Side-chain replacements in a minibinder against an MmcB-related protein

The starting design is a helical minibinder of 77 residues, set against a DNA repair protein MmcB-related protein from Alphaproteobacteria. All structures and binding outcomes here are computed predictions, and none is a measurement.

Target sequence: MDEDDPLSHATSDGRQSPIAAAVQRGVCRLLIHMGYMPLTELGLKTGRRVDVAAINGKGEILIMEIKSSLADFRVDQKWPEYLDYCDRFFFAVPPDFPLDILPNDVGVGLIAADKFGAEVLREPETDKLSAPRRKAVTLLFARAAASRVHRALDPGVTALLGTTDEETS

Starting binder sequence: PVETMGILVVKLRRAIYENDLEKAIKLYKEAIKLYKKNKDKIKNKSRLKRFSEARKKLKKMYKDYLKSKGLPFDDLD

The binder lays helix 1 across the target's strand residues Ala112 to Asp114 and Gly117 to Arg122. Binder Val10 sits centrally, against target Ala112, Ala113, Asp114, Ala118 and Glu119. Toward one end of the helix, Glu3 and Ile7 cover target Leu121. Toward the other, Arg14, Tyr17 and Glu18 meet the target's loop residue Phe116. From helix 3, Arg47 and Arg50 both reach target Glu119. Each mutant is made from and compared with the template, meaning the best design so far.

1. R47M. Binder Arg47, in helix 3, forms a salt bridge with target Glu119 and a hydrogen bond to the backbone of target Val120. Carrying R47M, the modelled complex appears far more stable than the template. Met47 gives up both polar interactions and simply packs against Glu119. That glutamate already has binder Arg50 as a partner, so a second arginine may repay little of the cost of shedding its water, while methionine can cover the glutamate's carbon stem. This mutant becomes the template.

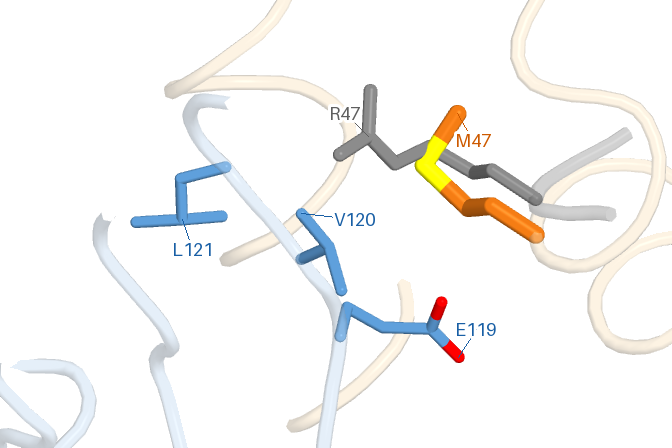
R47M beside target Glu119, Val120 and Leu121, with the old side chain gray, the new one orange and target residues blue. These views use one predicted model apiece and draw its polar contacts as dashes; the text follows the consensus of the predictions, so the two can differ.

2. R14G. Binder Arg14, in helix 1, lies against target Asp114 and Phe116. I'd call R14G a winner for predicted binding. Gly14 hardly reaches either residue, but binder Glu18 picks up packing on Phe116 that the template lacks. Glycine usually destabilizes a helix, so the gain may come from clearing away a long side chain and letting the target loop settle closer. R14G is carried forward.

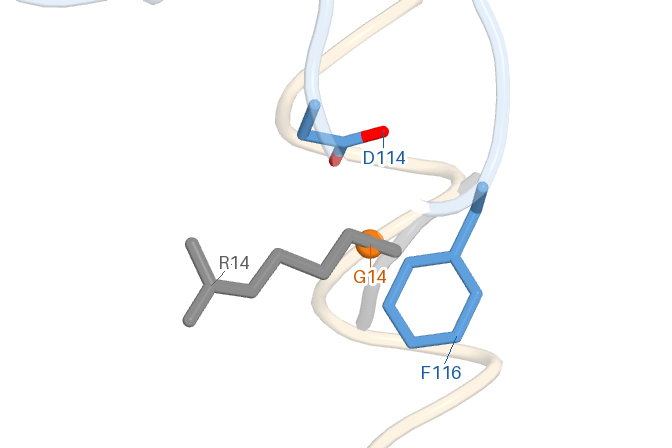
R14G with target Asp114 and Phe116.

3. G6D/I7M. In helix 1, binder Gly6 only grazes target Glu119 and Leu121, while Ile7 rests on target Pro95 and Leu121. Upon G6D/I7M, the complex is predicted to form far less readily. The mutant has no reliable docked position, so its contacts cannot be read. Aspartate would put a negative charge near Glu119 and a greasy leucine, which is a plausible cause, but the flexible methionine may also contribute. The template stays.

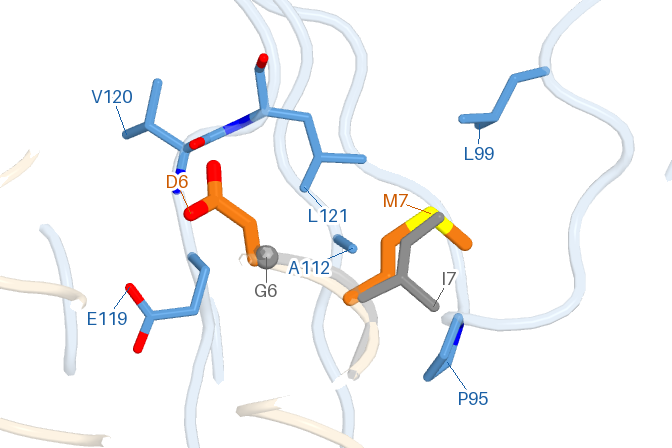
G6D/I7M overlaid on the template's pose, near target Pro95, Leu99, Ala112, Glu119 and Leu121.

4. T4E/E30K. Neither binder Thr4, in helix 1, nor binder Glu30, in helix 2, keeps up a contact with the target. Grafting T4E/E30K onto the template leaves its predicted grip about the same. Glu4 and Lys30 also stay clear of the target, which probably explains why the changes in charge matter so little. Neither is kept.

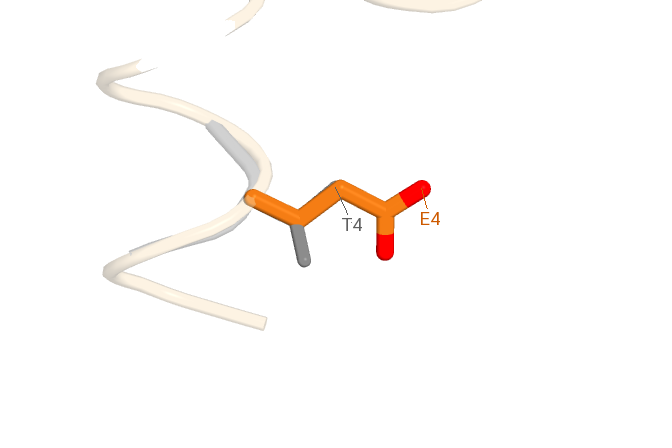
T4E, with no target residue close enough to draw.

5. K43T. Binder Lys43 sits in a loop and makes no lasting target contact. With K43T, the modelled complex appears about as stable as the template. Thr43 is equally uninvolved, suggesting that the interface does not rely on this positive charge. The template keeps its lysine.

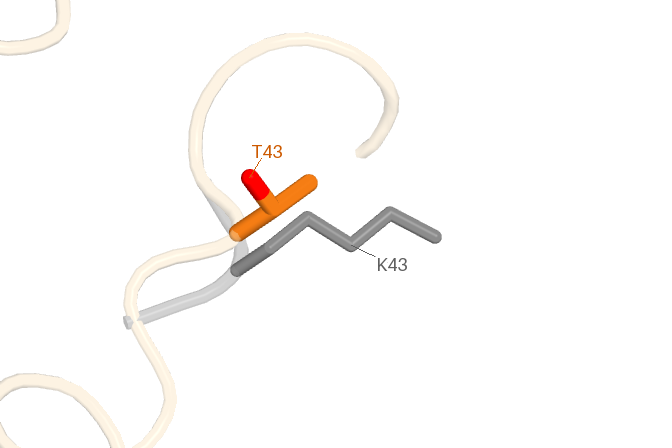
K43T, with no target residue within drawing distance.

6. G6A/I7T. Binder Gly6 skims target Glu119 and Leu121, and binder Ile7 packs against Pro95 and Leu121. I'd call G6A/I7T a heavy loser for predicted binding. Ala6 now touches Leu121, while Thr7 holds Pro95 but loses Leu121. Threonine brings a hydroxyl to a nonpolar patch and may be the liability, although this pair alone cannot separate the two replacements. The mutant is set aside.

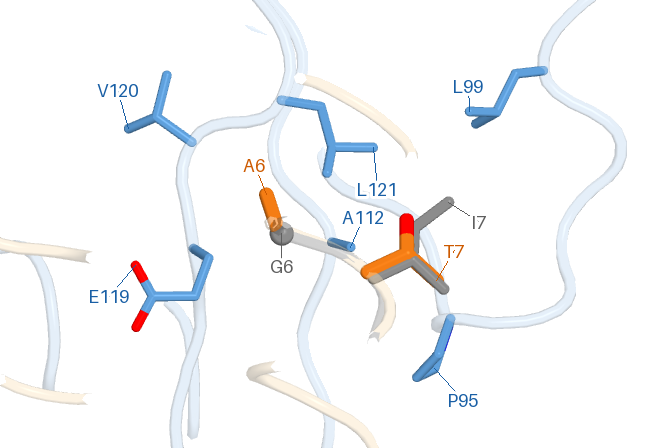
G6A/I7T facing target Pro95, Leu99, Ala112, Glu119 and Leu121.

7. G6F/E18K. Binder Gly6 is just within reach of target Glu119 and Leu121, and Glu18, farther along helix 1, leans on target Phe116. With G6F/E18K, the complex is expected to form much less readily. No dependable binding arrangement emerges. A phenyl ring may not fit where glycine lets the helix approach the strand, but an effect of the charge reversal at position 18 cannot be excluded. The template is unchanged.

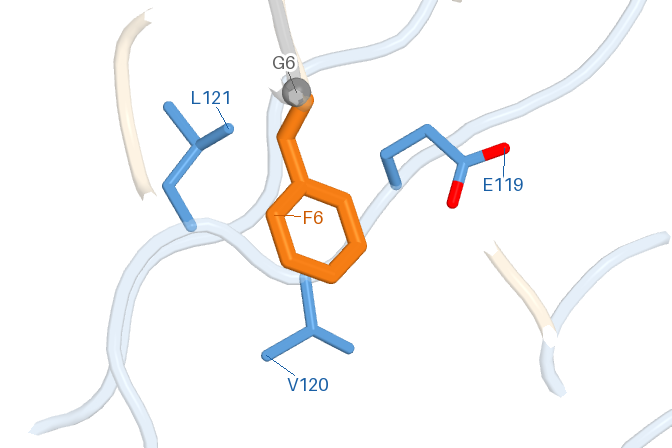
G6F superimposed on the template's pose, beside target Glu119, Val120 and Leu121.

8. G6A/A54L. Binder Gly6 makes only glancing contact with target Glu119 and Leu121, and Ala54, in helix 3, has no steady target contact. Grafting G6A/A54L onto the template improves its predicted grip. Ala6 packs on Leu121, while Leu54 stays off the target. Elsewhere, binder Arg13 gains packing on target Phe116 and Gly117, and binder Glu3 on target Arg122. Binder Ile7 slips off Pro95, and Arg50 stops packing on Glu119 but keeps its salt bridge.

Alanine may fill a small gap and steady helix 1, and leucine may firm up the binder itself, but neither is tested alone. Since Ala6 is acceptable here, Thr7 looks the likelier problem in mutant 6. Both replacements enter the template.

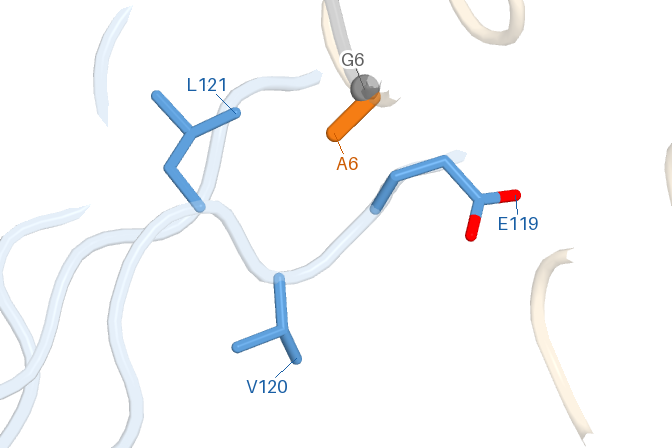
G6A next to target Glu119, Val120 and Leu121.

9. I7F/V9A. In helix 1 of the template, Ile7 touches target Leu121 and Val9 touches target Glu119. Carrying I7F/V9A, the modelled complex appears far less stable than the template. Phe7 spreads over target Pro95, Asp96, Leu99, Ala112 and Leu121, and Ala9 still meets Glu119. Binder Glu3 picks up Leu99 but loses its packing and salt bridge with Arg122, and binder Val10 leaves Pro95. The ring may lever the helix out of its seat despite touching more of the target, though trimming Val9 could also cost something. Neither replacement is retained.

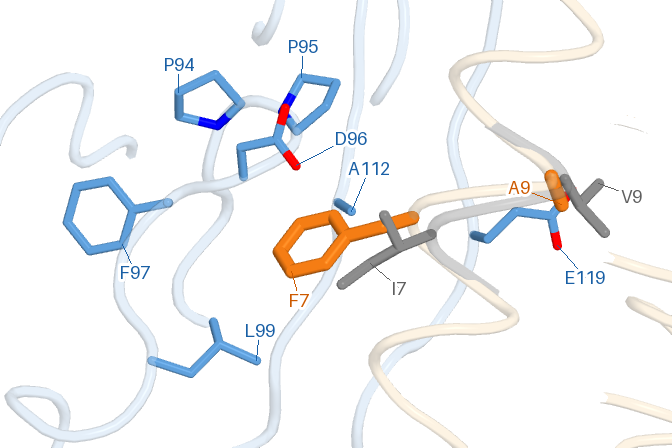
I7F/V9A among target Pro95, Asp96, Leu99, Ala112 and Glu119.

10. R50E. Binder Arg50, in helix 3, forms a salt bridge with target Glu119. I'd rate R50E a major loser for predicted binding. Glu50 scarcely reaches Glu119, and renewed contact between binder Ile7 and target Pro95 does not compensate. The likely reason is that an attractive charge pair has become a repulsive one. Arg50 stays.

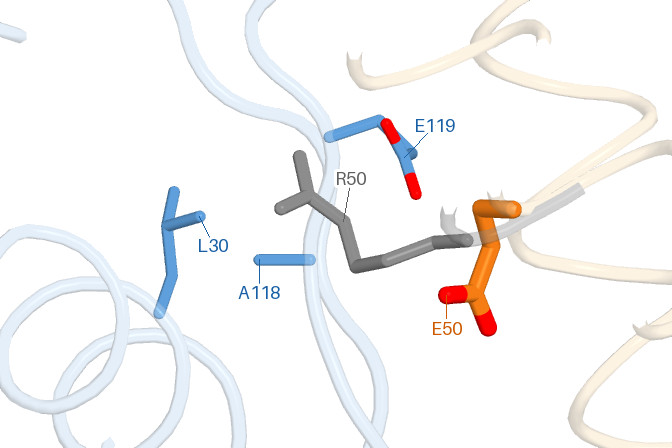
R50E with target Leu30, Ala118 and Glu119.

11. E3A/A6Y. Binder Glu3 packs on target Leu121 and Arg122 and forms a salt bridge with the latter, while binder Ala6 sits against Leu121. Upon E3A/A6Y, the complex is predicted to form far less readily. Ala3 just brushes Leu121, and Tyr6 lies on Glu119 and Leu121. Binder Ile7 regains target Pro95, but Val10 loses it, and Arg13 comes away from target Phe116 and Gly117. These distant losses suggest that the tyrosine displaces the helix, in keeping with mutant 7, although the lost Glu3 contacts may share the blame. The template stands.

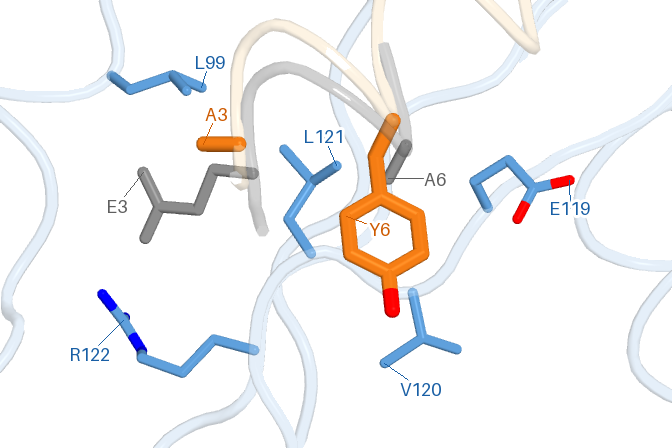
E3A/A6Y near target Leu99, Glu119, Leu121 and Arg122.

12. K11E. Binder Lys11, in helix 1, packs on Pro95 and forms a salt bridge with Asp96, both in a target loop. Grafting K11E onto the template leaves its predicted grip essentially unchanged. Glu11 keeps the proline contact without the salt bridge, and binder Glu3 loses its packing on target Arg122. Unlike the pair at position 50, this one tolerates reversal, perhaps because water screens the charges. K11E is not adopted.

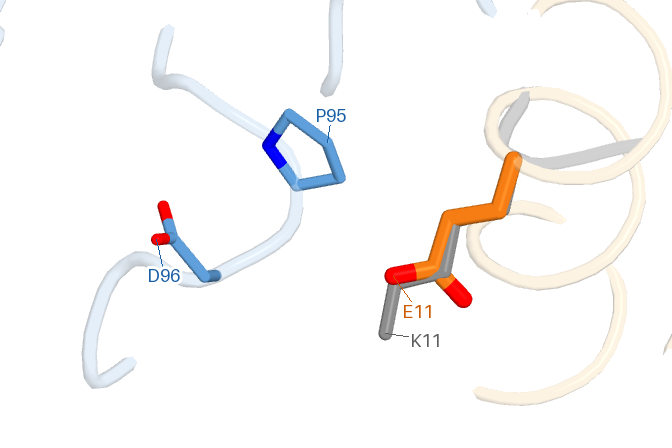
K11E beside target Pro95 and Asp96.

13. I7V. Binder Ile7 rests on target Leu121. Carrying I7V, the modelled complex appears about as stable as the template. Val7 touches both Pro95 and Leu121. Valine is close to threonine in shape but wholly nonpolar, which supports the inference that the hydroxyl, more than the smaller size, hurts mutant 6. The template keeps Ile7.

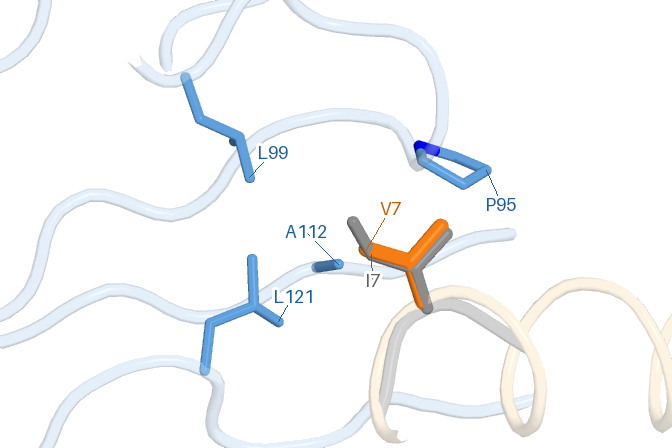
I7V facing target Pro95, Leu99, Ala112 and Leu121.

14. E3Y. Binder Glu3 lies along target Leu121 and Arg122, pairing with the arginine's charge. I'd call E3Y neutral for predicted binding. Tyr3 packs on target Leu99, Leu110, Leu121 and Arg122 and hydrogen-bonds to Arg122, while binder Ile7 returns to Pro95. The broader packing and the hydrogen bond may roughly offset the lost salt bridge. Glu3 remains in the template.

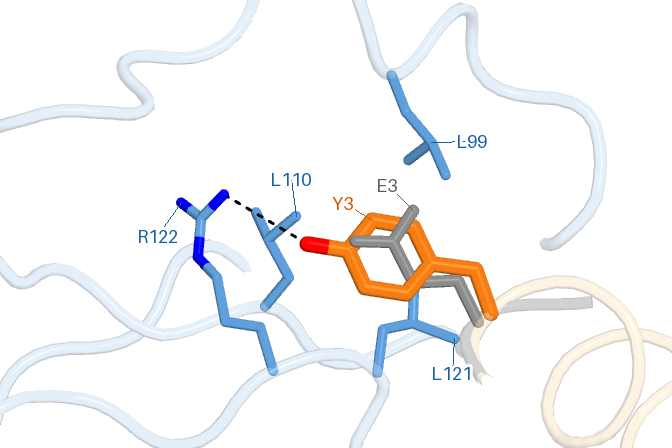
E3Y among target Leu99, Leu110, Leu121 and Arg122.

15. K11M. Binder Lys11 contacts target Pro95 and pairs with the charge of Asp96. Upon K11M, the complex is expected to form about as readily. Met11 keeps only the proline contact. Lysine, glutamate and methionine all offer a carbon stem to Pro95 and fare alike, so the salt bridge seems dispensable. The template is left as it is.

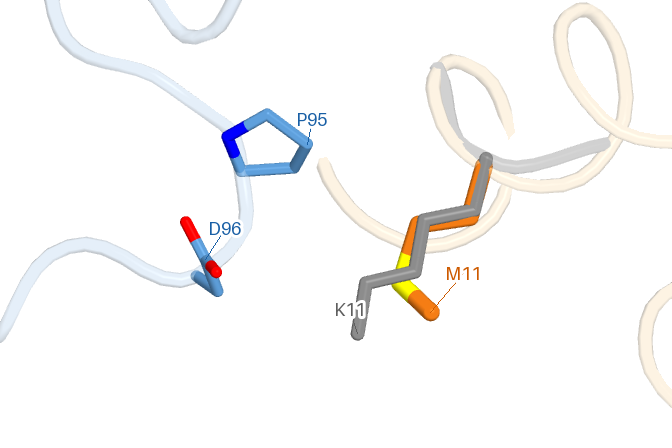
K11M alongside target Pro95 and Asp96.

The best design overall is mutant 8, which carries G6A/R14G/R47M/A54L. Its modelled interface is confident, and it is predicted to bind far better than the starting design.

Final binder sequence: PVETMAILVVKLRGAIYENDLEKAIKLYKEAIKLYKKNKDKIKNKSMLKRFSELRKKLKKMYKDYLKSKGLPFDDLD

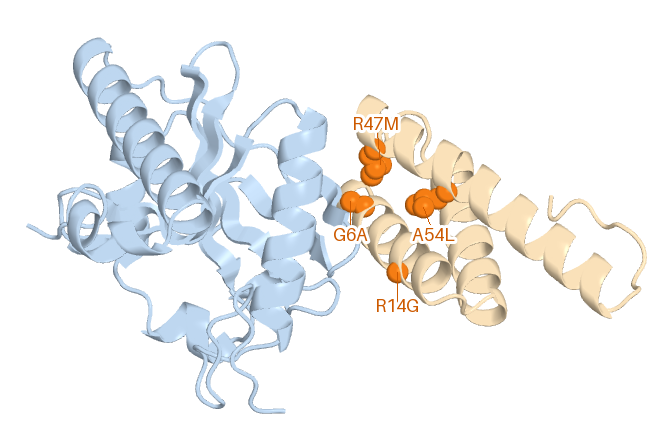
The whole final complex, with the target pale blue, the binder pale orange and side chains that differ from the start as orange spheres.

Against this target, the predictions favor a helix seated closely on the strands between Ala112 and Arg122. Binder Val10, never varied, is at the center, and binder Arg13, Tyr17 and Glu18 pack on target Phe116, with glycine preferred to arginine at position 14. Target Leu121 seems to want compact nonpolar partners: alanine at binder position 6, supported only together with Leu54, and isoleucine or valine at 7. Around target Glu119, the favored arrangement is packing from binder Val9, Val10 and Met47 with salt bridges from Arg13 and Arg50. Binder position 3 accepts glutamate or tyrosine against target Arg122, and position 11 accepts lysine, glutamate or methionine against target Pro95.

The clearest thing to avoid is a negative charge at binder position 50. Aspartate or an aromatic ring at 6, and threonine or phenylalanine at 7, also look unfavorable, though each appears only in paired replacements. Added contacts and salt bridges do not by themselves improve predicted binding here, and what seems to count is whether a side chain lets helix 1 keep its close fit.